User: What is the target, and where is its site?

Expert: It is the prevent-host-death protein of a Planctomycetota bacterium, possibly just one domain, and the site is largely helical. The binder is an antibody Fv, its heavy (HC) and light (LC) chains each numbered sequentially. Residues without a chain label are the target's. Every structure and binding effect here is computed, not measured.

User: These are the starting sequences.

Target: MIQIVLNDEQAKTVASSLKPVQVRDGKGNVLGYIAPLWTEEDIAEARRRLASDQPRYTTAQVLEYLRSLEKK

Binder: VH: EVQLVESGGGLVQPGGSLRLSCAASGFTYRIAFIHWVRQAPGKGLEWVASIIHPVGVPYYADSVKGRFTISADTSKNTAYLQMNSLRAEDTAVYYCARLDIYSRSLFAFEYWGQGTLVTVSS VL: DIQMTQSPSSLSASVGDRVTITCRASQSIDSELAWYQQKPGKAPKLLIYSASSLQSGVPSRFSGSRSGTDFTLTISSLQPEDFATYYCQQTYELTWTFGQGTKVEIK

The two are predicted to dock like this:
């Protein structure tokens, strides 16, 4: 696997985004896009599900569900 | 490591309002629980509110429901506790705590702020 | 809500003593229990998570165990820096209930 290691500022931008992050070179050419860790749609569905069932879930159930969003 | 700093405490009259802030420093990119825990003078720890950031789902203790609102601002890496209709029994040191969903301590509160004092008195 | 009943409320001990603090949950919480140490004017410090797992940087004289809904924090040989108040916390449900605390005082 070929890897690029981002600096702290770039890593923060990529990791906190709910939308694809556009990658460009120093001349402004688009090189590609980095997919988000989770989509806005998944976050919206998680919000609906978790709000509707308070406090019925255990912490373990909530964490398992939240972790599943990142592995989709 | 994550460092948490609370601010916004102070003296307020009954029925008044305060807004507490919990600023996080350090880089965590995971979904996280952010908590407020309070401790009245000479008393034990009491959980107050939590929010799942960035999902935005809040949870409240019965003693504060309808009066307190927890929120978070991703751009500032800061959580807030808006406290309205304050009562004398809300007098406490308010701690902020954080739980990353992949933390090795799992569900336990690994990171705590220094606390901020709220005094509700005439 | 899950209630956490912690005992004793306080105890006096000497350096080198073995100290045992117990916490009972009002219902099953699996192993979802944490122990915290708090010194006056300081924030709580996590000692034990998941009933028996030692947090990084915590001395090995601290240990935790579970028997059903009864949980125990043990300090095998009390040190001067261990005089503090200890709290258990259920981490099983989203109400995050704490025990009332146990103050460990120098004898």
């Amino acid at each position: 696997m070929i890897q690029i290691v981002l600096n702290d500022e770039q890593a923060k931008t990529v990791a906190s985004s709910l939308k694809p992050v556009q990658v460009r070179d120093g001349k402004g050419n688009v090189l590609g896009y980095i997919a988000p860790l989770w989509t806005e749609e998944d976050i919206a569905e998680a919000r609906r599900r978790l709000a509707s069932d308070q406090p019925r879930y255990t912490t373990a159930q909530v964490l398992e569900y939240l972790r599943s969003l990142e592995k989709k | 490591e994550v460092q948490l700093v609370e601010s916004g405490g102070g003296l307020v009259q009954p029925g008044g309002s305060l807004r507490l802030s919990c600023a996080a420093s350090g880089f965590t990119y995971r979904i996280a629980f952010i908590h407020w825990v309070r401790q009245a003078p000479g008393k034990g720890l009491e959980w107050v509110a939590s929010i799942i950031h960035p999902v935005g789902v809040p949870y409240y203790a019965d003693s504060v429901k309808g009066r307190f609102t927890i929120s978070a601002d991703t751009s500032k890496n800061t959580a807030y506790l808006q406290m309205n209709s304050l009562r004398a029994e809300d007098t406490a040191v308010y701690y902020c705590a954080r739980l990353d969903i992949y933390s090795r301590s799992l569900f336990a509160f690994e990171y705590w702020g220094q606390g901020t004092l709220v005094t509700v008195s005439s | 809500d899950i209630q956490m009943t912690q005992s004793p409320s306080s105890l006096s001990a000497s350096v080198g003593d073995r100290v045992t603090i117990t916490c009972r949950a009002s219902q099953s919480i699996d192993s979802e229990l944490a122990w915290y140490q708090q010194k006056p004017g300081k924030a709580p410090k996590l000692l034990i998570y998941s009933a028996s797992s030692l947090q990084s940087g915590v001395p090995s004289r601290f240990s935790g165990s579970r028997s059903g809904t009864d949980f125990t924090l043990t300090i095998s040989s009390l040190q001067p820096e261990d005089f503090a108040t200890y709290y258990c916390q259920q981490t099983y449900e989203l109400t995050w209930t704490f025990g009332q605390g146990t103050k460990v005082e120098i004898k």

The first trial is HC Val55→Arg/Pro58→Ala. HC Val55 rests on Ala46 and Arg47, while HC Pro58 has no lasting contact. Is affinity likely to rise or fall?

Expert: It is predicted to fall sharply, with no reliable binding arrangement. A positive charge beside Arg47 may be unwelcome, though losing proline could also loosen the loop.

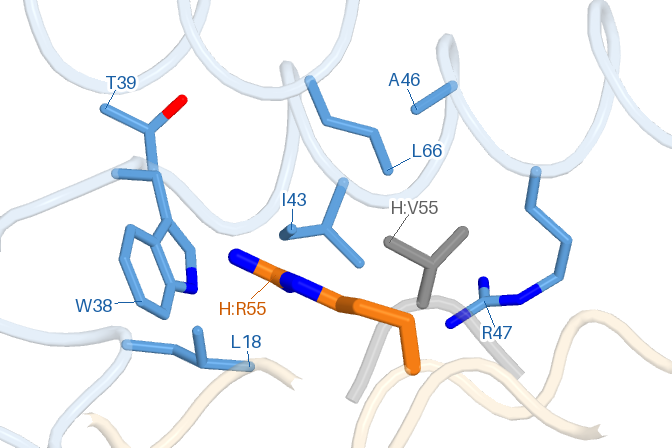
HC Val55→Arg overlaid on the earlier pose near Ala46 and Arg47, with the old side chain gray, the new orange and the target blue. These views use one predicted model apiece and draw its polar contacts as dashes; the text follows the consensus of the predictions, so the two can differ.

User: HC Tyr59→Met/Ile101→Trp replaces contacts with Gln54 and with Leu63, Leu66 and Arg67, respectively. Does affinity go up or down?

Expert: Far down, in the prediction, and the pose is uncertain. Tryptophan may crowd the helix where isoleucine fits.

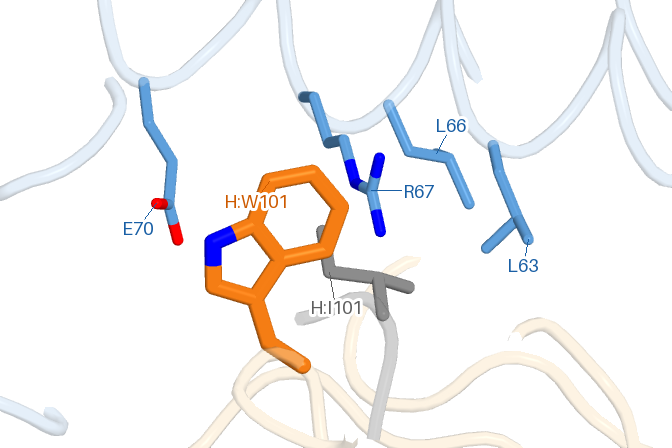
HC Ile101→Trp overlaid on the earlier pose near Leu63, Leu66 and Arg67.

User: HC Tyr102 touches Arg67 and hydrogen-bonds to Glu70; LC Tyr92 meets Thr58 and Thr59. Does HC Tyr102→Arg/LC Tyr92→Phe bind more or less avidly than the running best?

Expert: About equally, as modelled. The arginine's salt bridge to Glu70 may offset repulsion from Arg67. The phenylalanine keeps both hydrogen bonds to Thr59, which use the binder's backbone.

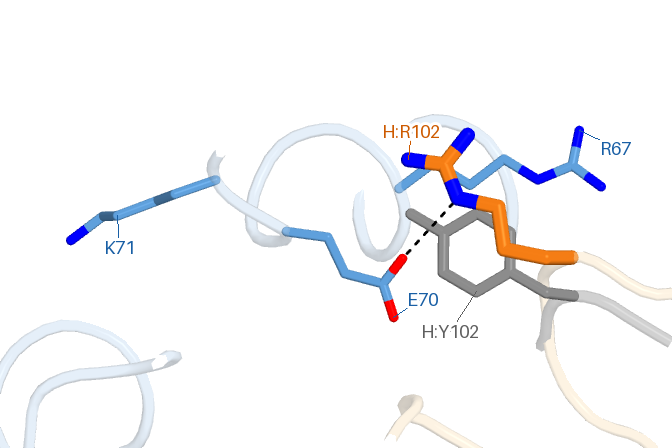
HC Tyr102→Arg beside Arg67 and Glu70.

User: HC Pro54 lies against Trp38, and HC Val57 against Arg47 and Leu50. True or false: HC Pro54→Tyr/Val57→Pro/Pro58→Phe would outperform the running best.

Expert: False, it is expected to do far worse, with no dependable pose. Moving prolines and adding two rings plausibly distorts CDR-H2.

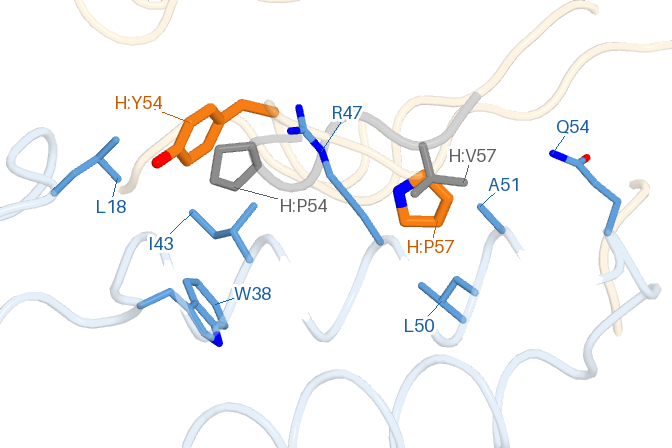
HC Val57→Pro/Pro54→Tyr near Trp38, Arg47 and Leu50.

User: HC Val57→Ile/LC Glu93→Tyr changes that same valine and a glutamate that grazes Thr59. Does it weaken binding?

Expert: No, predicted binding looks unaffected. Isoleucine keeps the valine's partners, and tyrosine reaches Arg56, Tyr57 and Thr58 without evident benefit.

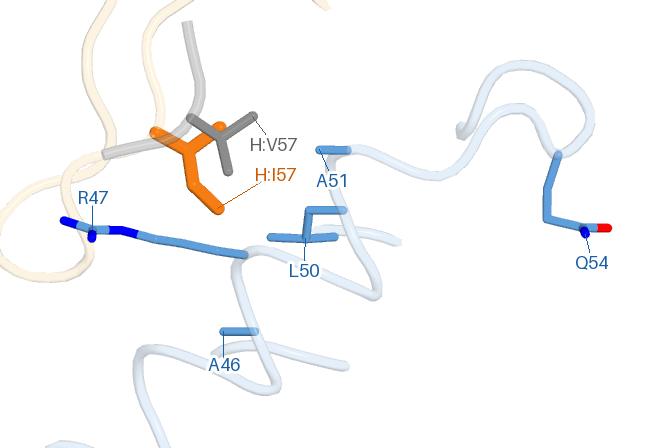
HC Val57→Ile against Arg47 and Leu50.

User: HC Arg30 forms a salt bridge with Glu70, and the LC Thr91 backbone bonds to Thr59. Would HC Arg30→Lys/LC Thr91→Ala gain or lose affinity?

Expert: Likely neither; computed affinity holds. Lysine only brushes Trp38 and Glu70, so the bridge seems dispensable, and alanine keeps the backbone bond.

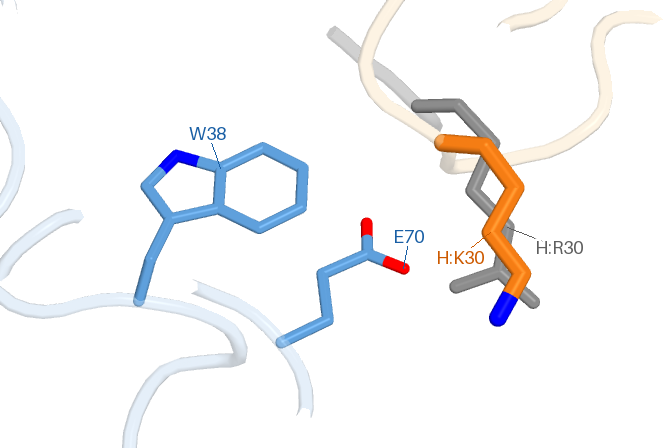
HC Arg30→Lys near Trp38 and Glu70.

User: HC Phe33 covers Leu63 and Leu66, and HC Tyr59 touches Gln54. Which way does HC Phe33→Val/Pro58→Glu/Tyr59→His push affinity?

Expert: Down, by prediction, leaving the pose unresolved. Valine may be too short to cover the leucines, but any of the three could be responsible.

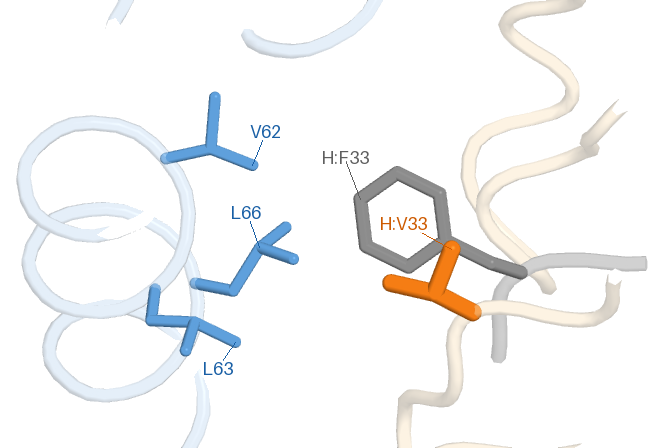
HC Phe33→Val near Leu63 and Leu66.

User: HC Tyr29 touches Lys12 and Ala15, HC Tyr102 meets Arg67 and Glu70, and LC Leu94 rests on Thr59. How avidly does HC Tyr29→His/Tyr102→Asp/LC Leu94→Phe bind?

Expert: Less avidly than the running best, as computed, with no trustworthy pose. Aspartate may repel Glu70, which tyrosine and arginine can both engage.

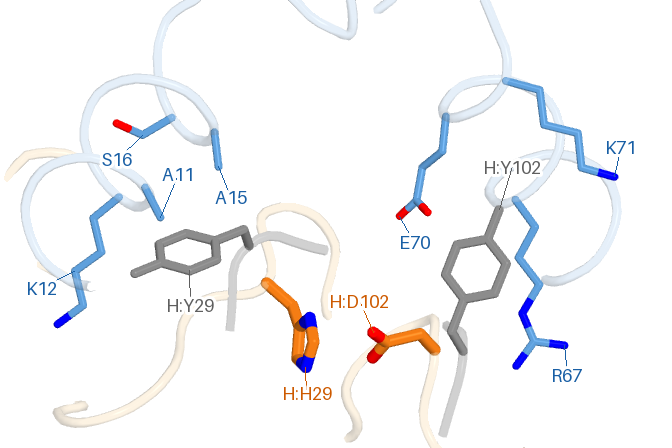
HC Tyr29→His/Tyr102→Asp near Lys12, Ala15, Arg67 and Glu70.

User: HC Tyr29 also hydrogen-bonds to the Lys12 backbone, and HC Ile101 sits on Leu63, Leu66 and Arg67. True or false: HC Tyr29→Phe/Ile101→Trp beats the running best.

Expert: False, it is predicted to underperform, without a settled pose. Both variants with this tryptophan suffer, which suggests crowding, though it never appears alone.

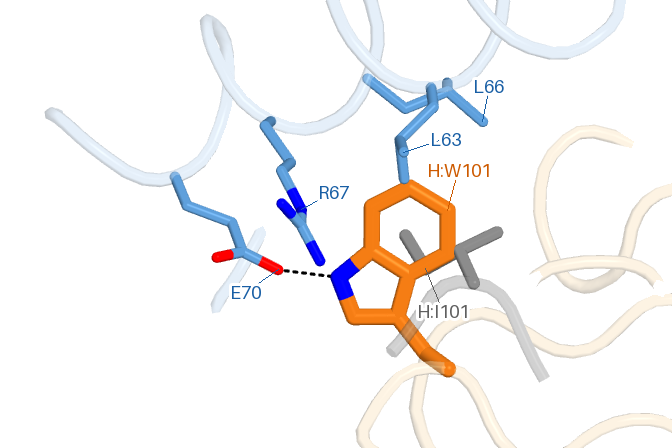
HC Ile101→Trp near Leu63, Leu66 and Arg67.

User: HC Tyr29→Ile/Ile52→Tyr/Phe107→Leu alters the Lys12 contact, an isoleucine on Leu66, and a ring on Thr59, Ala60 and Leu63. Does it weaken binding?

Expert: Yes, greatly, in the prediction. No credible pose emerges to explain why, though tyrosine may be too bulky beside Leu66.

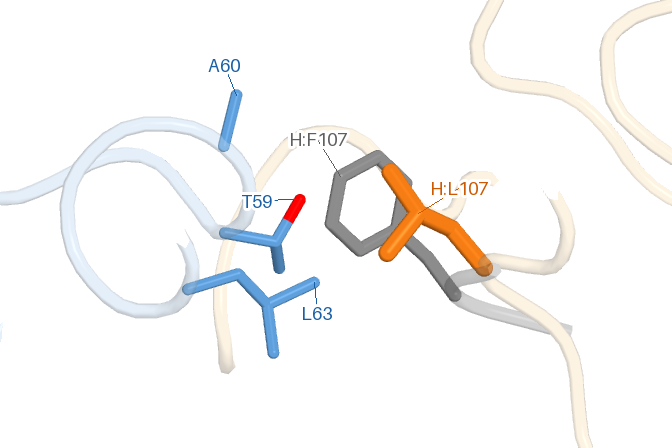
HC Phe107→Leu overlaid on the earlier pose near Thr59, Ala60 and Leu63.

User: HC Tyr29→Asn/Ile31→Gly trims side chains lying on Lys12 and Ala15, and on Trp38 and Leu66. Is a gain or loss likely?

Expert: Neither; modelled affinity holds. Asparagine loses contact and glycine skims Trp38, while HC Pro54 picks up Ile43. Neither original side chain seems essential in this pose.

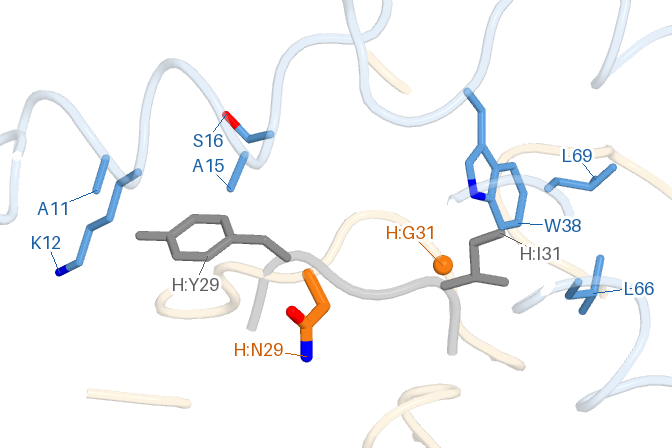
HC Tyr29→Asn/Ile31→Gly near Lys12, Ala15, Trp38 and Leu66.

User: HC Tyr29→Leu/Phe33→Leu replaces the rings on Lys12 and Ala15, and on Leu63 and Leu66. Up or down?

Expert: Down, as predicted, with the pose in doubt. Since HC position 29 can tolerate asparagine, shrinking HC Phe33 is the likelier cause.

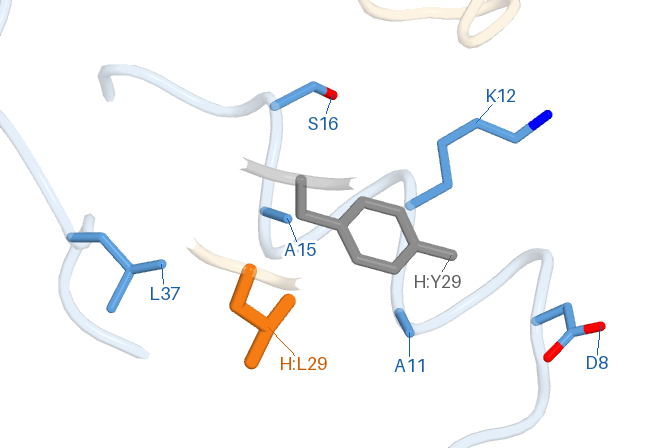
HC Tyr29→Leu near Lys12 and Ala15.

User: HC Thr28 has no stable contact, HC Arg30 pairs with Glu70, and HC Phe107 covers Thr59, Ala60 and Leu63. Does HC Thr28→Tyr/Arg30→Ser/Phe107→Gly bind more or less avidly?

Expert: Far more avidly, by prediction, and it becomes the running best. HC Tyr28 lies across Ala11, Lys12 and Ala15 and bonds backbone to backbone with Ser16. HC Ser30 touches Ser16 and Leu18, while HC Gly107 hardly reaches Thr59.

Nearby, the HC Gly26 backbone bonds to Lys12, HC Tyr29 gains Leu37 and HC Phe33 gains Val62, although HC Ile31 and HC Ile52 leave Leu66 and HC Pro54 leaves Trp38. The small alanines probably let a ring lie flat on the helix, and the smaller replacements may allow the binder to resettle. No single change can take the credit.

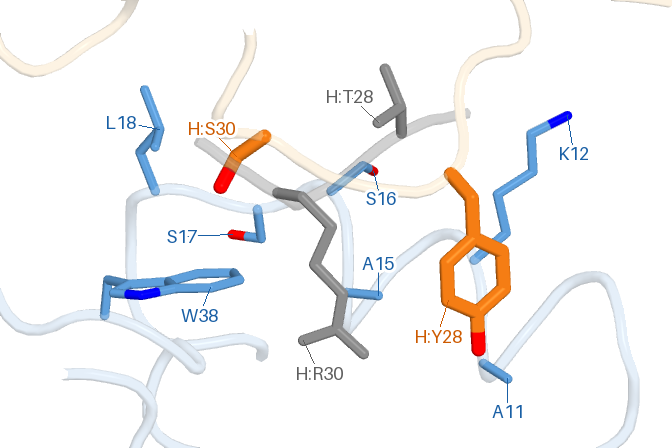
HC Arg30→Ser/Thr28→Tyr near Ala11, Lys12, Ala15, Ser16 and Leu18, with the old binder overlaid on the new pose.

User: HC Gly26 now bonds to Lys12, HC Ser30 touches Ser16 and Leu18, and HC Ile101 meets Trp38, Leu66 and Arg67. True or false: HC Gly26→Asp/Ser30→Leu/Ile101→Tyr outperforms the running best.

Expert: False, it is expected to fall far behind. Aspartate just grazes Lys12, leucine shifts to Ala15 and Trp38, and tyrosine trades Leu66 for Glu70. HC Tyr28 loses Ala11, Ala15 and its Ser16 bond, suggesting that larger side chains displace CDR-H1.

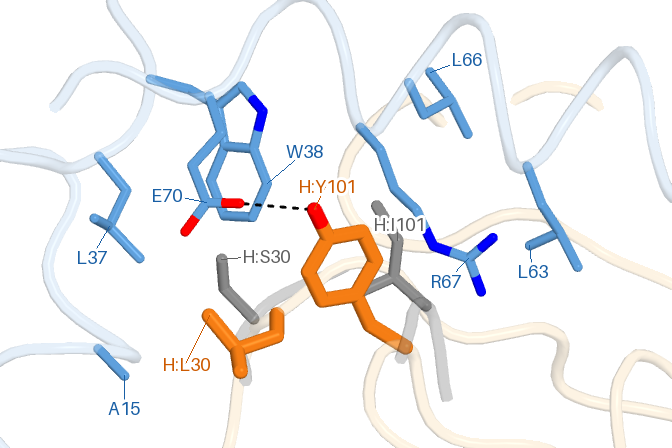
HC Ile101→Tyr/Ser30→Leu near Ala15, Trp38, Arg67 and Glu70.

User: HC Pro54 touches Leu18 and Ile43 and bonds to Arg47; LC Thr91 bonds to Thr59. Does HC Pro54→Gly/LC Thr91→Ser weaken binding?

Expert: No, it strengthens predicted binding, and both changes join the running best. Glycine makes only faint contacts, and the LC backbone bond persists. HC Ser30 leaves Leu18 and hydrogen-bonds to the Ser16 backbone, HC Ile31 gains Leu18, and HC Ile52 regains Leu66. Added flexibility may let these neighbors settle.

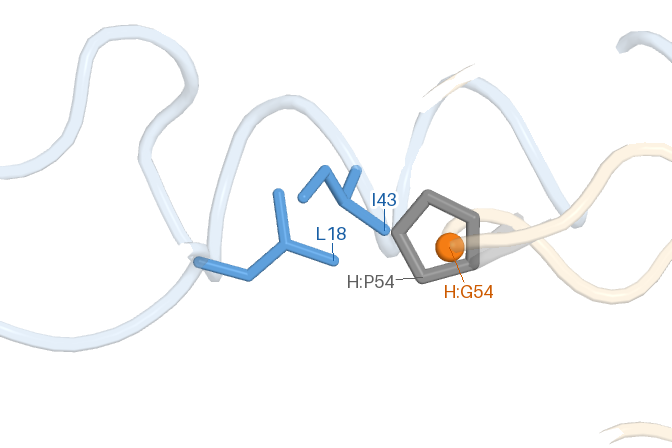
HC Pro54→Gly near Leu18 and Ile43.

User: HC Tyr29 now lies on Ala15, Leu37 and Trp38, HC Ile52 on Leu66, and LC Ser91 bonds to Thr59. Would HC Tyr29→Arg/Ile52→Leu/LC Ser91→Thr gain or lose affinity?

Expert: It is predicted to lose affinity. Leucine and threonine keep their predecessors' contacts. Arginine bridges to Glu70 but gives up Ala15 and Leu37, and HC Tyr102 loses Trp38. The charge pair apparently cannot repay the lost hydrophobic packing.

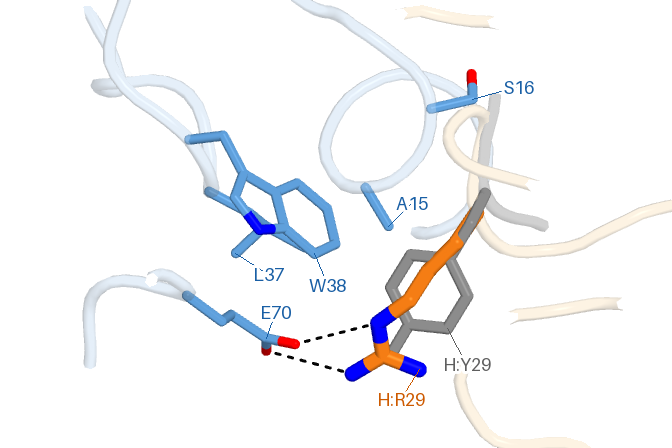
HC Tyr29→Arg near Ala15, Leu37, Trp38 and Glu70.

User: HC Ser30 bonds to Ser16, and HC Leu99 touches Leu63. Where does HC Ser30→Asp/Leu99→Gly send affinity?

Expert: Steeply down, as modelled. Aspartate still touches Ser16 but loses the hydrogen bond, probably because it cannot donate one, and glycine abandons Leu63. The backbone bonds from HC Gly26 and HC Tyr28 also disappear.

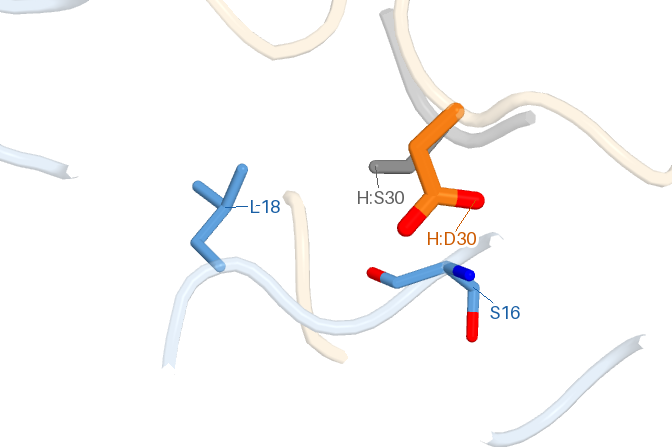
HC Ser30→Asp near Ser16 and Leu18.

User: Which design is best overall?

Expert: The one carrying HC Thr28→Tyr/Arg30→Ser/Pro54→Gly/Phe107→Gly/LC Thr91→Ser. It is predicted to bind far better than the start, with moderate confidence in the interface.

Final sequence: VH: EVQLVESGGGLVQPGGSLRLSCAASGFYYSIAFIHWVRQAPGKGLEWVASIIHGVGVPYYADSVKGRFTISADTSKNTAYLQMNSLRAEDTAVYYCARLDIYSRSLGAFEYWGQGTLVTVSS VL: DIQMTQSPSSLSASVGDRVTITCRASQSIDSELAWYQQKPGKAPKLLIYSASSLQSGVPSRFSGSRSGTDFTLTISSLQPEDFATYYCQQSYELTWTFGQGTKVEIK

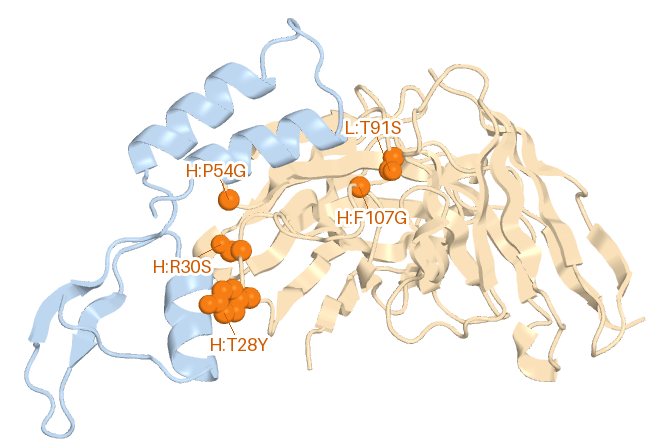
The final complex, with the target pale blue, the binder pale orange and the changed side chains as orange spheres.

User: What does this target want from a binder?

Expert: The predictions favor a CDR-H1 that hugs Ala11 through Ser16, with glycine at HC 26, an aromatic ring at HC 28 and a small hydrogen-bond donor at HC 30. In that pose, HC Tyr29 and HC Ile31 cover Leu18, Leu37 and Trp38 between them.

The helix from Val62 to Arg67 suits phenylalanine at HC 33 and aliphatic side chains at HC 52, 99 and 101, with HC Tyr102 reaching Glu70. Compact hydrophobic residues at HC 55 and 57 fit around Arg47, and glycine suits HC 54 and 107. LC 91 and 92 hold Thr59 through their backbones and tolerate conservative changes.

The predictions disfavor large rings at HC 101, shrinking HC Phe33, leucine or aspartate at HC 30, arginine at HC 55, and trading hydrophobic contact for a salt bridge to Glu70. Each trial combines changes, so these single-position preferences remain inferences.